The target is a DUF4186 domain-containing protein.

Target sequence: MHEQPTEEVRAVVQRITGYRFRSRFHLRRHEQAIVARDGMKLIRIHAADLLGARLAPAYPRNDGKQTPWGGHPVFRAQHATGTCCRGCLYRLHGIATGRALTAAELDYVCDVVCCWIGMEMADGPAVSPPPVPRRRSARGSGQGTLF

Starting minibinder: MKITKIKIDFKNKIGKAKLTYDNGEEKILNVNKKPFKYKEIVFFDAVDEDGIEYQLYYDKADEPQFYLIDIESDDEYEVIVQDPGTAIVKKIRQ

The predicted pose of the binder on its target:
């Protein structure tokens, strides 16, 4: 069982995802599959790992350009909630730049990210399987790499 | 416009991807930086000659599938490599 978000965290997520730029982000099918496979308890552990390493430092390496656009549900959540870089974190969450995040601030960012992921998973039906690949009728098509 | 073909040539985590679009245009993406790995997922930053950014990634659980994101358009593609030089490309609907 994973912890439920507080009413305050839920309100922040709803406000930020109401902004035009942020409302465009949604979990993609394979990211939803990761959430379904791992469960929210493990996803929160992964969020703490990733955010602790990549966002929490006073001067994160390549801040603003280091958060992948997708592939992991935490990364997608960071773009949706304005937790992808220290500048966005200051502007949207009021957390100062120029120092490392406190443990409480890291917990808050994890709560925000996991709240959004939980809302996205509740929004739809069970994760659909990936599309079936076409048969290998294109064998020898010359789509090889240049070596 | 959508990508219809991909040739991926990665050697030692660095290389090129050649994209072919449905209007016949081609684009070369360069993967010039060490990939980022987290658990079973590997992420590659890629840029074209105009500086337009893309991301490729794969999840070992989805073998042999790669994913390509056109960051500007937010379009995402499944890339399934069946043999050296052969890939199936499908745009992901969400």
């Amino acid at each position: 069982m994973h912890e439920q978000p507080t009413e305050e965290v839920r309100a922040v997520v709803q406000r930020i995802t109401g902004y035009r730029f942020r409302s465009r982000f949604h979990l993609r099918r394979h990211e939803q599959a990761i959430v379904a496979r791992d469960g929210m308890k493990l996803i929160r552990i992964h969020a703490a790992d990733l955010l602790g390493a990549r966002l929490a430092p006073a001067y994160p390496r390549n801040d603003g350009k280091q958060t992948p656009w997708g592939g992991h549900p935490v990364f997608r959540a960071q773009h949706a909630t304005g937790t992808c870089c220290r500048g966005c974190l200051y502007r949207l969450h009021g957390i100062a730049t120029g120092r490392a995040l406190t443990a409480a601030e890291l917990d808050y960012v994890c709560d925000v990210v996991c709240c959004w992921i939980g809302m996205e998973m509740a929004d739809g039906p069970a994760v659909s399987p990936p599309p079936v690949p076409r048969r290998r009728s294109a064998r020898g098509s010359g789509q090889g790499t240049l070596f | 416009m959508k990508i219809t073909k991909i040739k991926i040539d990665f050697k030692n985590k660095i290389g090129k991807a050649k994209l072919t679009y449905d209007n016949g245009e081609e684009k070369i993406l360069n993967v010039n930086k060490k990939p980022f790995k987290y658990k079973e997922i590997v992420f590659f930053d890629a840029v074209d000659e105009d500086g337009i950014e893309y991301q490729l990634y794969y999840d070992k659980a989805d073998e042999p599938q790669f994913y390509l994101i056109d960051i500007e358009s937010d379009d995402e593609y499944e890339v399934i490599v069946q043999d050296p030089g052969t890939a199936i490309v499908k745009k992901i609907r969400q």

All structures and effects on binding described here come from computation, and none has been measured in an experiment.

## Candidate 1

With Y57N and I71W, the modelled interaction gets much weaker, so the starting sequence remains the working design. There, binder Tyr57 hydrogen-bonds to target His30 and rests against His30 and Gly71, while binder Ile71 lies on target Trp69. The variant cannot be placed reliably. Asparagine may be too short to replace the ring, or tryptophan too bulky for its site.

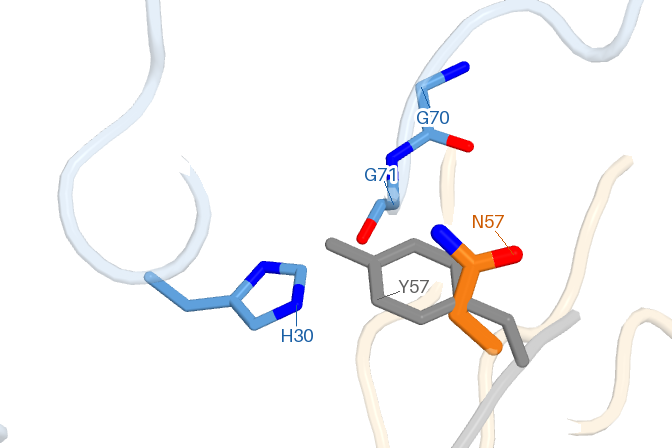
Y57N laid onto the earlier pose, with the old side chain gray, the new one orange, and target His30, Gly70 and Gly71 blue. Here and below, any dashes link polar atoms that lie close in one sampled model; the description keeps to bonds found in a majority of the models.

## Candidate 2

F36Y with E76Y is predicted to weaken binding greatly. In the working design, binder Phe36 lies against target Leu50, Arg54 and Phe75, and binder Glu76 forms salt bridges with target Arg28 and Arg76. No dependable pose emerges for the variant. A neutral tyrosine cannot keep those salt bridges, which is a plausible cost, though the added hydroxyl at 36 may contribute.

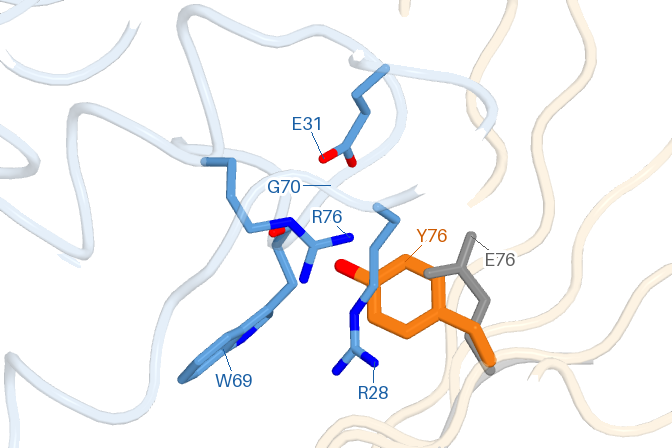
E76Y laid onto the earlier pose, near target Arg28, Glu31 and Arg76.

## Candidate 3

Y57Q and I80L come out far behind in the prediction. Binder Ile80 has no lasting contact with the target, so suspicion falls on losing the Tyr57 ring beside target His30 and Gly71. Glutamine can hydrogen-bond but offers no aromatic face. The variant's placement is uncertain, however, and an effect of Leu80 on the binder's fold cannot be excluded.

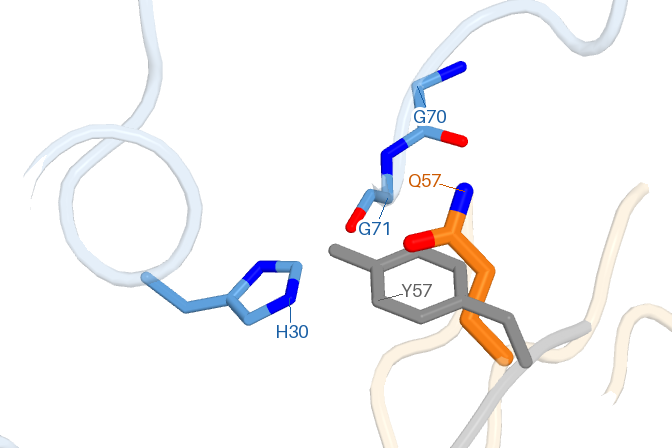
Y57Q laid onto the earlier pose, beside target His30, Gly70 and Gly71.

## Candidate 4

The predicted effect of Y57T with G85Y is negative. Binder Thr57 only grazes target Gly70 and Gly71, and the hydrogen bond and packing with target His30 are gone, probably because threonine is too short. The pose shifts, bringing binder Glu76 against target Arg28 and taking binder Phe36 off target Leu50. Binder loop position 85 makes no consistent contact before or after.

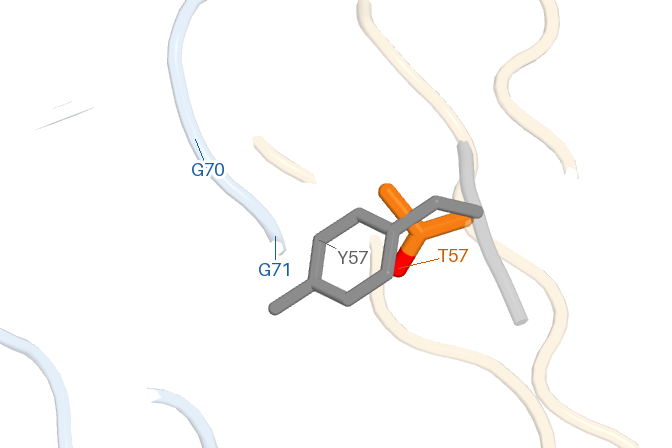
Y57T near target Gly70 and Gly71, with the old binder laid onto the new pose.

## Candidate 5

I41E and A87S make the modelled interaction much weaker. Binder Ile41 lightly brushes target Ile34, Gly71 and His72, whereas binder Ala87 has no stable partner on the target. The variant finds no convincing pose. One possible reason is that a carboxylate at 41 would have to shed water beside a partly nonpolar surface.

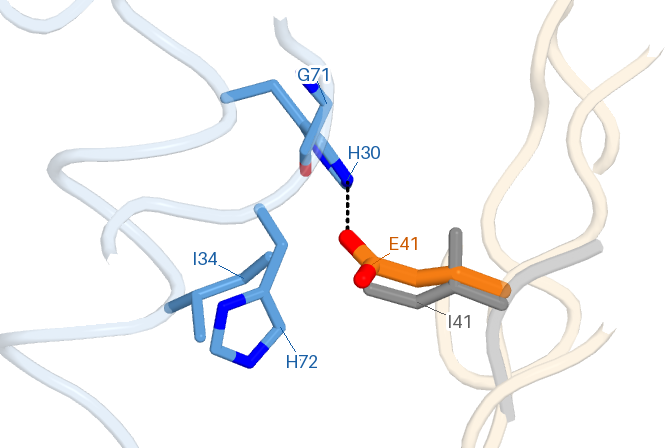
I41E with target His30, Ile34, Gly71 and His72.

## Candidate 6

Together, F36Y and Y57F are predicted to weaken binding. Both keep an aromatic ring: one adds a hydroxyl where the binder meets target Leu50, Arg54 and Phe75, and the other removes the hydroxyl that bonds to target His30. The resulting pose is unreliable. Since F36Y also appears in candidate 2, the loss cannot simply be assigned to the missing hydrogen bond.

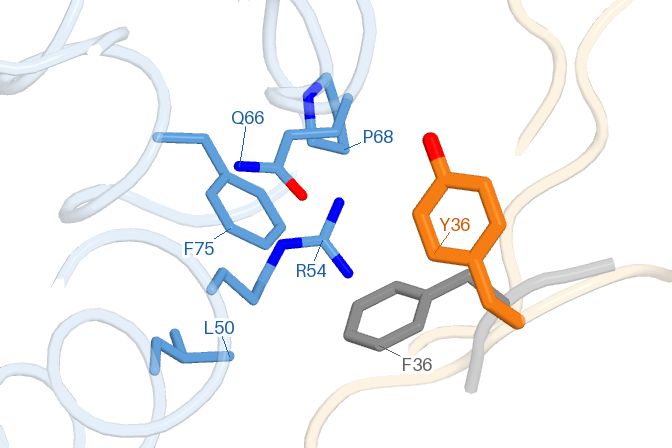
F36Y laid onto the earlier pose, among target Leu50, Arg54, Pro68 and Phe75.

## Candidate 7

M1D and D74N come out ahead in the prediction, and both enter the working design. Binder Asp74 forms salt bridges with target Arg28 and Arg76. Asn74 gives these up but keeps the main-chain hydrogen bond to Arg28, adds a bond to the backbone of target Arg24 and settles against target Phe25. An amide can donate hydrogen bonds as well as accept them, which may suit this spot.

The pose also shifts. Binder Phe36 trades target Leu50 for Pro68, and binder Tyr38 leaves target His46 and Asp49 for His72 and Phe75. Binder position 1 makes no lasting contact in either form, so D74N is the likelier cause, though it is not tested alone.

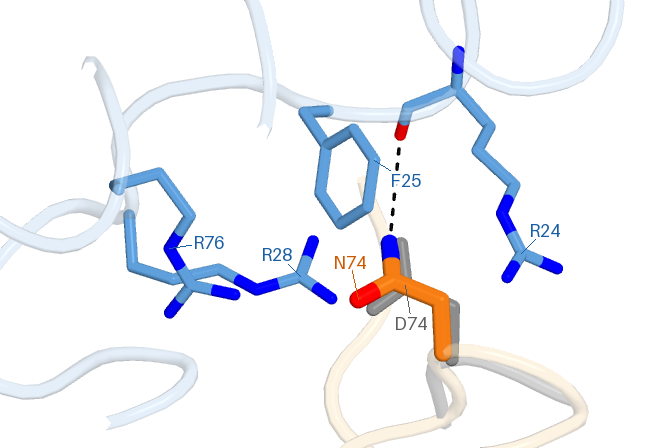
D74N with target Arg24, Phe25, Arg28 and Arg76, the old binder laid onto the new pose.

## Candidate 8

For F10M with Y67L, the predicted effect is strongly negative. Binder Tyr67 sits against target His30, and binder Phe10 has no regular contact with the target. The variant has no trustworthy pose. Leucine may cover the histidine less well than a flat ring does, and the edit at 10 could act through the binder's fold.

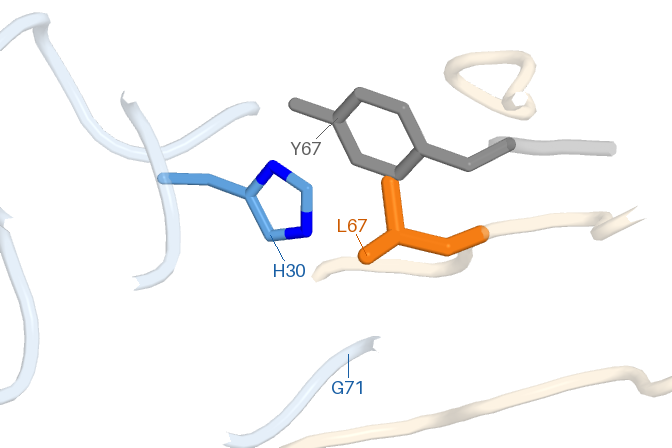
Y67L beside target His30 and Gly71.

## Candidate 9

The modelled interaction gets stronger with F36Q and I41M, and both are carried forward. Binder Phe36 leans on target Arg54, Pro68 and Phe75, whereas Gln36 hydrogen-bonds to Arg54. Binder Ile41 contacts target His72, and the longer, flexible Met41 reaches Gly71 as well.

In the shifted pose, binder Tyr57 gains a hydrogen bond to the backbone of target Gly71. Against that, binder Gln94 loses its bond to target Arg28, and binder Glu76 nears the like-charged target Glu31. The new bonds and wider packing seem to outweigh these costs, but each edit's share is unknown.

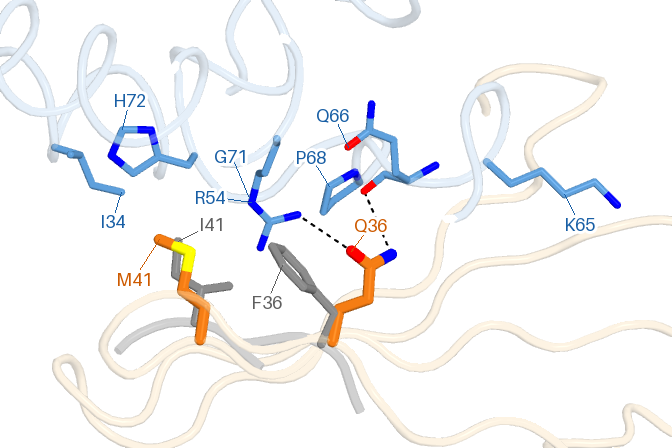
F36Q and I41M with target Arg54, Pro68, Gly71 and His72, the old binder laid onto the new pose.

## Candidate 10

Y38V and M41S fall far behind the working design in the prediction. Binder Tyr38 spans target Leu50, His72 and Phe75, but Val38 reaches only Phe75. Binder Ser41 loses methionine's hold on target Gly71 and His72. The pose moves, giving binder Lys39 a salt bridge to target Asp49 and contact with Leu50, while binder Gln94 leaves target His26. The new charge pair apparently cannot replace the packing of two larger side chains.

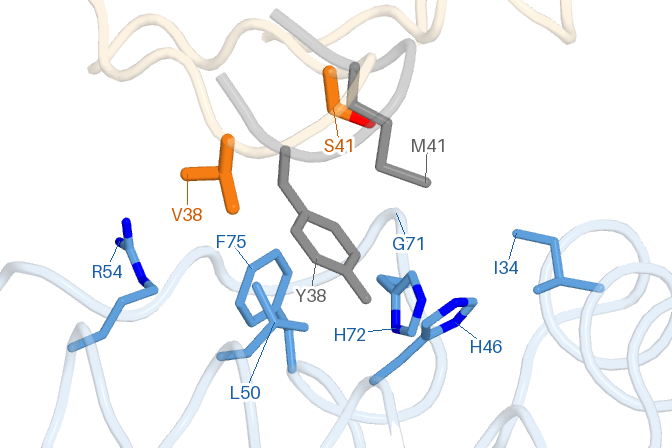
Y38V and M41S with target Leu50, Gly71, His72 and Phe75.

## Candidate 11

N74E with Q94E is predicted to weaken binding sharply. Binder Glu74 forms a salt bridge with target Arg24 but loses asparagine's contacts with the target's Arg24 backbone, Phe25 and Arg28. Binder residue 94 moves from target His26 and the Leu27 backbone to Arg28. As the pose shifts, hydrogen bonds from binder Tyr57 to target Gly71 and from binder Glu72 to target Arg24 also disappear. The salt bridge looks like a poor trade for this network.

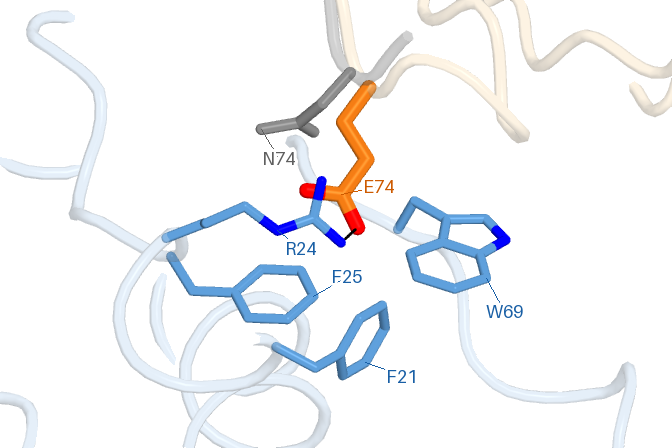
N74E with target Phe21, Arg24, Phe25 and Trp69, the old binder laid onto the new pose.

## Candidate 12

M41L and I69D have a large negative predicted effect. In the working design, binder Ile69 rests on target Trp69, and binder Met41 covers target Gly71 and His72. The variant cannot be positioned with confidence. Aspartate is probably a poor substitute for a hydrocarbon side chain against the indole, and branched leucine may lack methionine's reach.

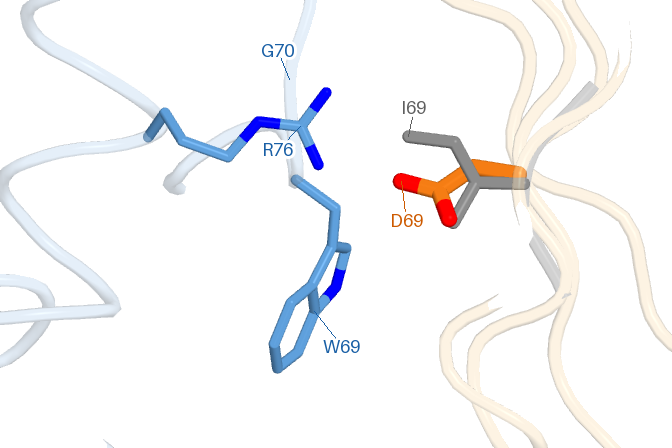
I69D laid onto the earlier pose, near target Trp69, Gly70 and Arg76.

## Candidate 13

With Y38R and E72K, the modelled interaction becomes far weaker. The first edit puts a charge where binder Tyr38 meets target Leu50, His72 and Phe75. Binder Glu72 bonds to target Arg24 through its main chain, which lysine could also do, but the reversed charge may be repelled by that arginine. Both explanations are tentative because the variant's pose is unresolved.

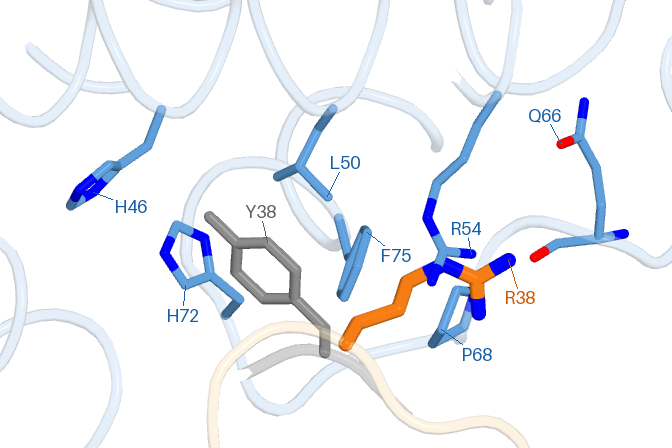
Y38R laid onto the earlier pose, among target Leu50, Arg54, His72 and Phe75.

## Candidate 14

The prediction puts Q55F with N74W far behind. Binder Gln55 ordinarily touches target Pro68 and hydrogen-bonds to the Trp69 backbone, while binder Asn74 engages target Arg24, Phe25 and Arg28. The variant adopts a different pose in which neither new ring keeps a contact. Large aromatics may not fit where these amides meet the target's main chain.

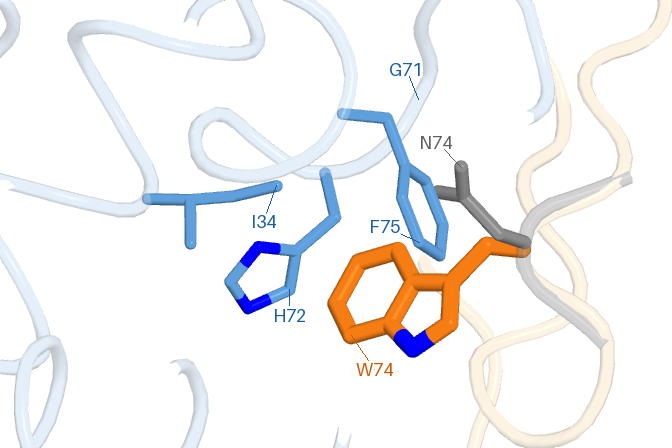
N74W with target Ile34, Gly71, His72 and Phe75, the old binder laid onto the new pose.

## Candidate 15

K39D and N74D are predicted to weaken binding by a wide margin. Binder Asp74 regains its salt bridges to target Arg28 and Arg76, at the expense of the contacts with Arg24 and Phe25. Binder Asp39 loses lysine's contact with target His46 and might be repelled by target Asp49. Elsewhere, binder Glu76 gains a hydrogen bond to target His30, and binder Gln94 leaves target His26. Like candidate 7, this suggests a preference for asparagine at 74 without isolating it.

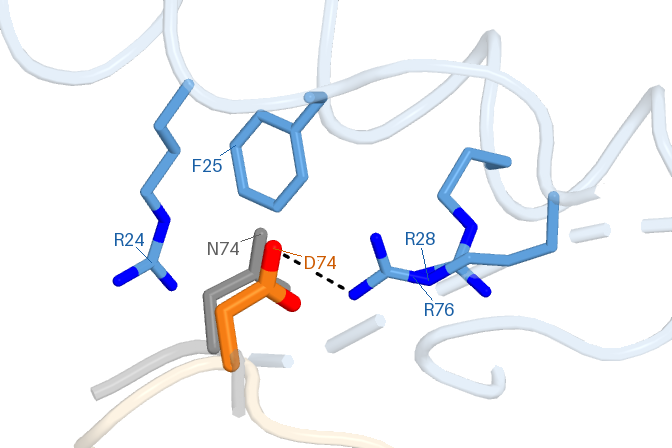
N74D with target Arg24, Phe25, Arg28 and Arg76.

## Candidate 16

M41N with I69L leaves the modelled interaction much weaker. Asparagine shortens the binder side chain lying across target Gly71 and His72 and makes it polar. Leucine keeps binder position 69 hydrophobic but changes the shape offered to target Trp69. Either could loosen the packing, and there is no reliable pose to show which.

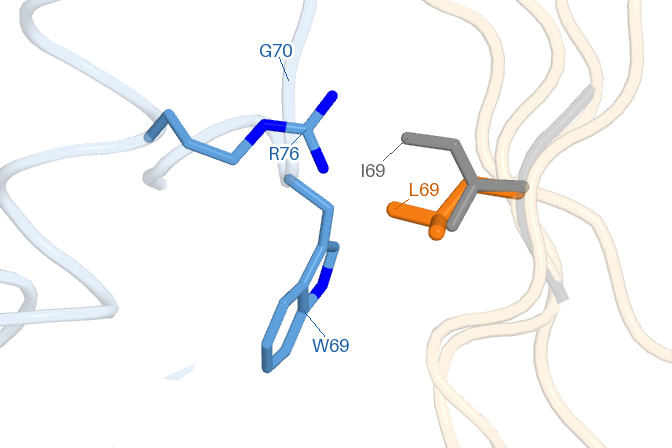
I69L laid onto the earlier pose, near target Trp69, Gly70 and Arg76.

## Candidate 17

The predicted effect of M41D and F43Y is strongly negative. Binder Phe43 nestles against target Pro68 and Phe75, where an added hydroxyl may find no partner. Binder Asp41 brings a charge to methionine's place on target Gly71 and His72, much as glutamate does in candidate 5. The variant's placement is again too uncertain to interpret.

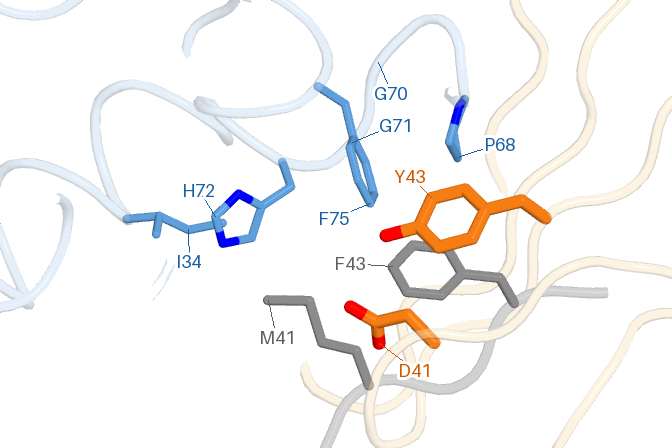
F43Y and M41D with target Pro68, Gly71, His72 and Phe75.

## Candidate 18

F10L and Q65V are predicted to strengthen binding, and both join the working design. Neither of these binder strand positions holds a contact with the target before or after, so direct contacts do not explain the gain. Elsewhere, binder Lys39 gains a hydrogen bond to target His46, binder Glu76 no longer sits close to target Glu31, and binder Gln94 leaves target His26. A small adjustment of the binder's sheet is possible, since valine favors strands.

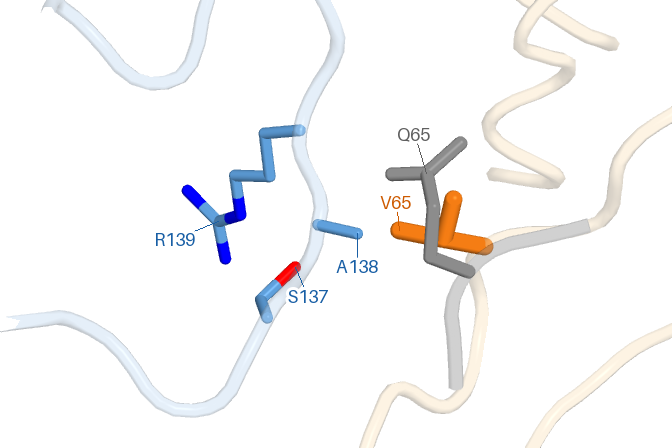
Q65V with target Ser137, Ala138 and Arg139, the old binder laid onto the new pose.

## The resulting design

Candidate 18 is the best overall and comes out far ahead of the start in the prediction, with a confidently modelled interface. It carries M1D, F10L, F36Q, I41M, Q65V and D74N.

Final sequence: DKITKIKIDLKNKIGKAKLTYDNGEEKILNVNKKPQKYKEMVFFDAVDEDGIEYQLYYDKADEPVFYLIDIESNDEYEVIVQDPGTAIVKKIRQ

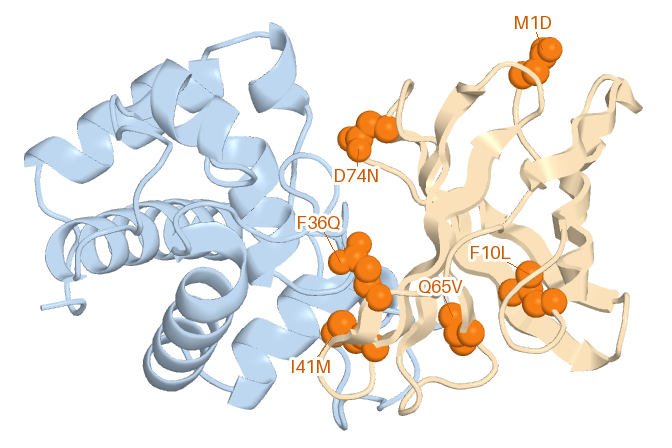
The whole final complex, with the target pale blue, the binder pale orange and side chains that differ from the start as orange spheres.

## What the target wants

The predictions favor a sheet that covers the target's Pro68 to His72 loop and the neighboring helices with aromatic and hydrophobic side chains. Binder Tyr38 and Phe43 share target Phe75, binder Met41 lies across target Gly71 and His72, and binder Ile69 and Ile71 meet target Trp69. Tyrosines at binder positions 57 and 67 engage target His30, and every candidate replacing either falls behind.

Around this center, the predictions favor neutral amides: binder Gln36 for target Arg54 and the Gln66 backbone, binder Gln55 for the backbone of target Trp69, and binder Asn74 for that of target Arg24. Charged residues have specific partners, with binder Glu76 meeting target Arg28 and Arg76, binder Glu53 meeting target Lys65, and binder Lys39 hydrogen-bonding to target His46.

Because the edits come in pairs, preferences at single positions remain inferences. With that limit, the predictions argue against small polar or acidic residues at binder position 41, a smaller or charged residue at 38, an acid at 69, and bulky rings at 55 or 74. They also discourage an acid at 74, which gains salt bridges but gives up the hydrogen bond to the target's backbone.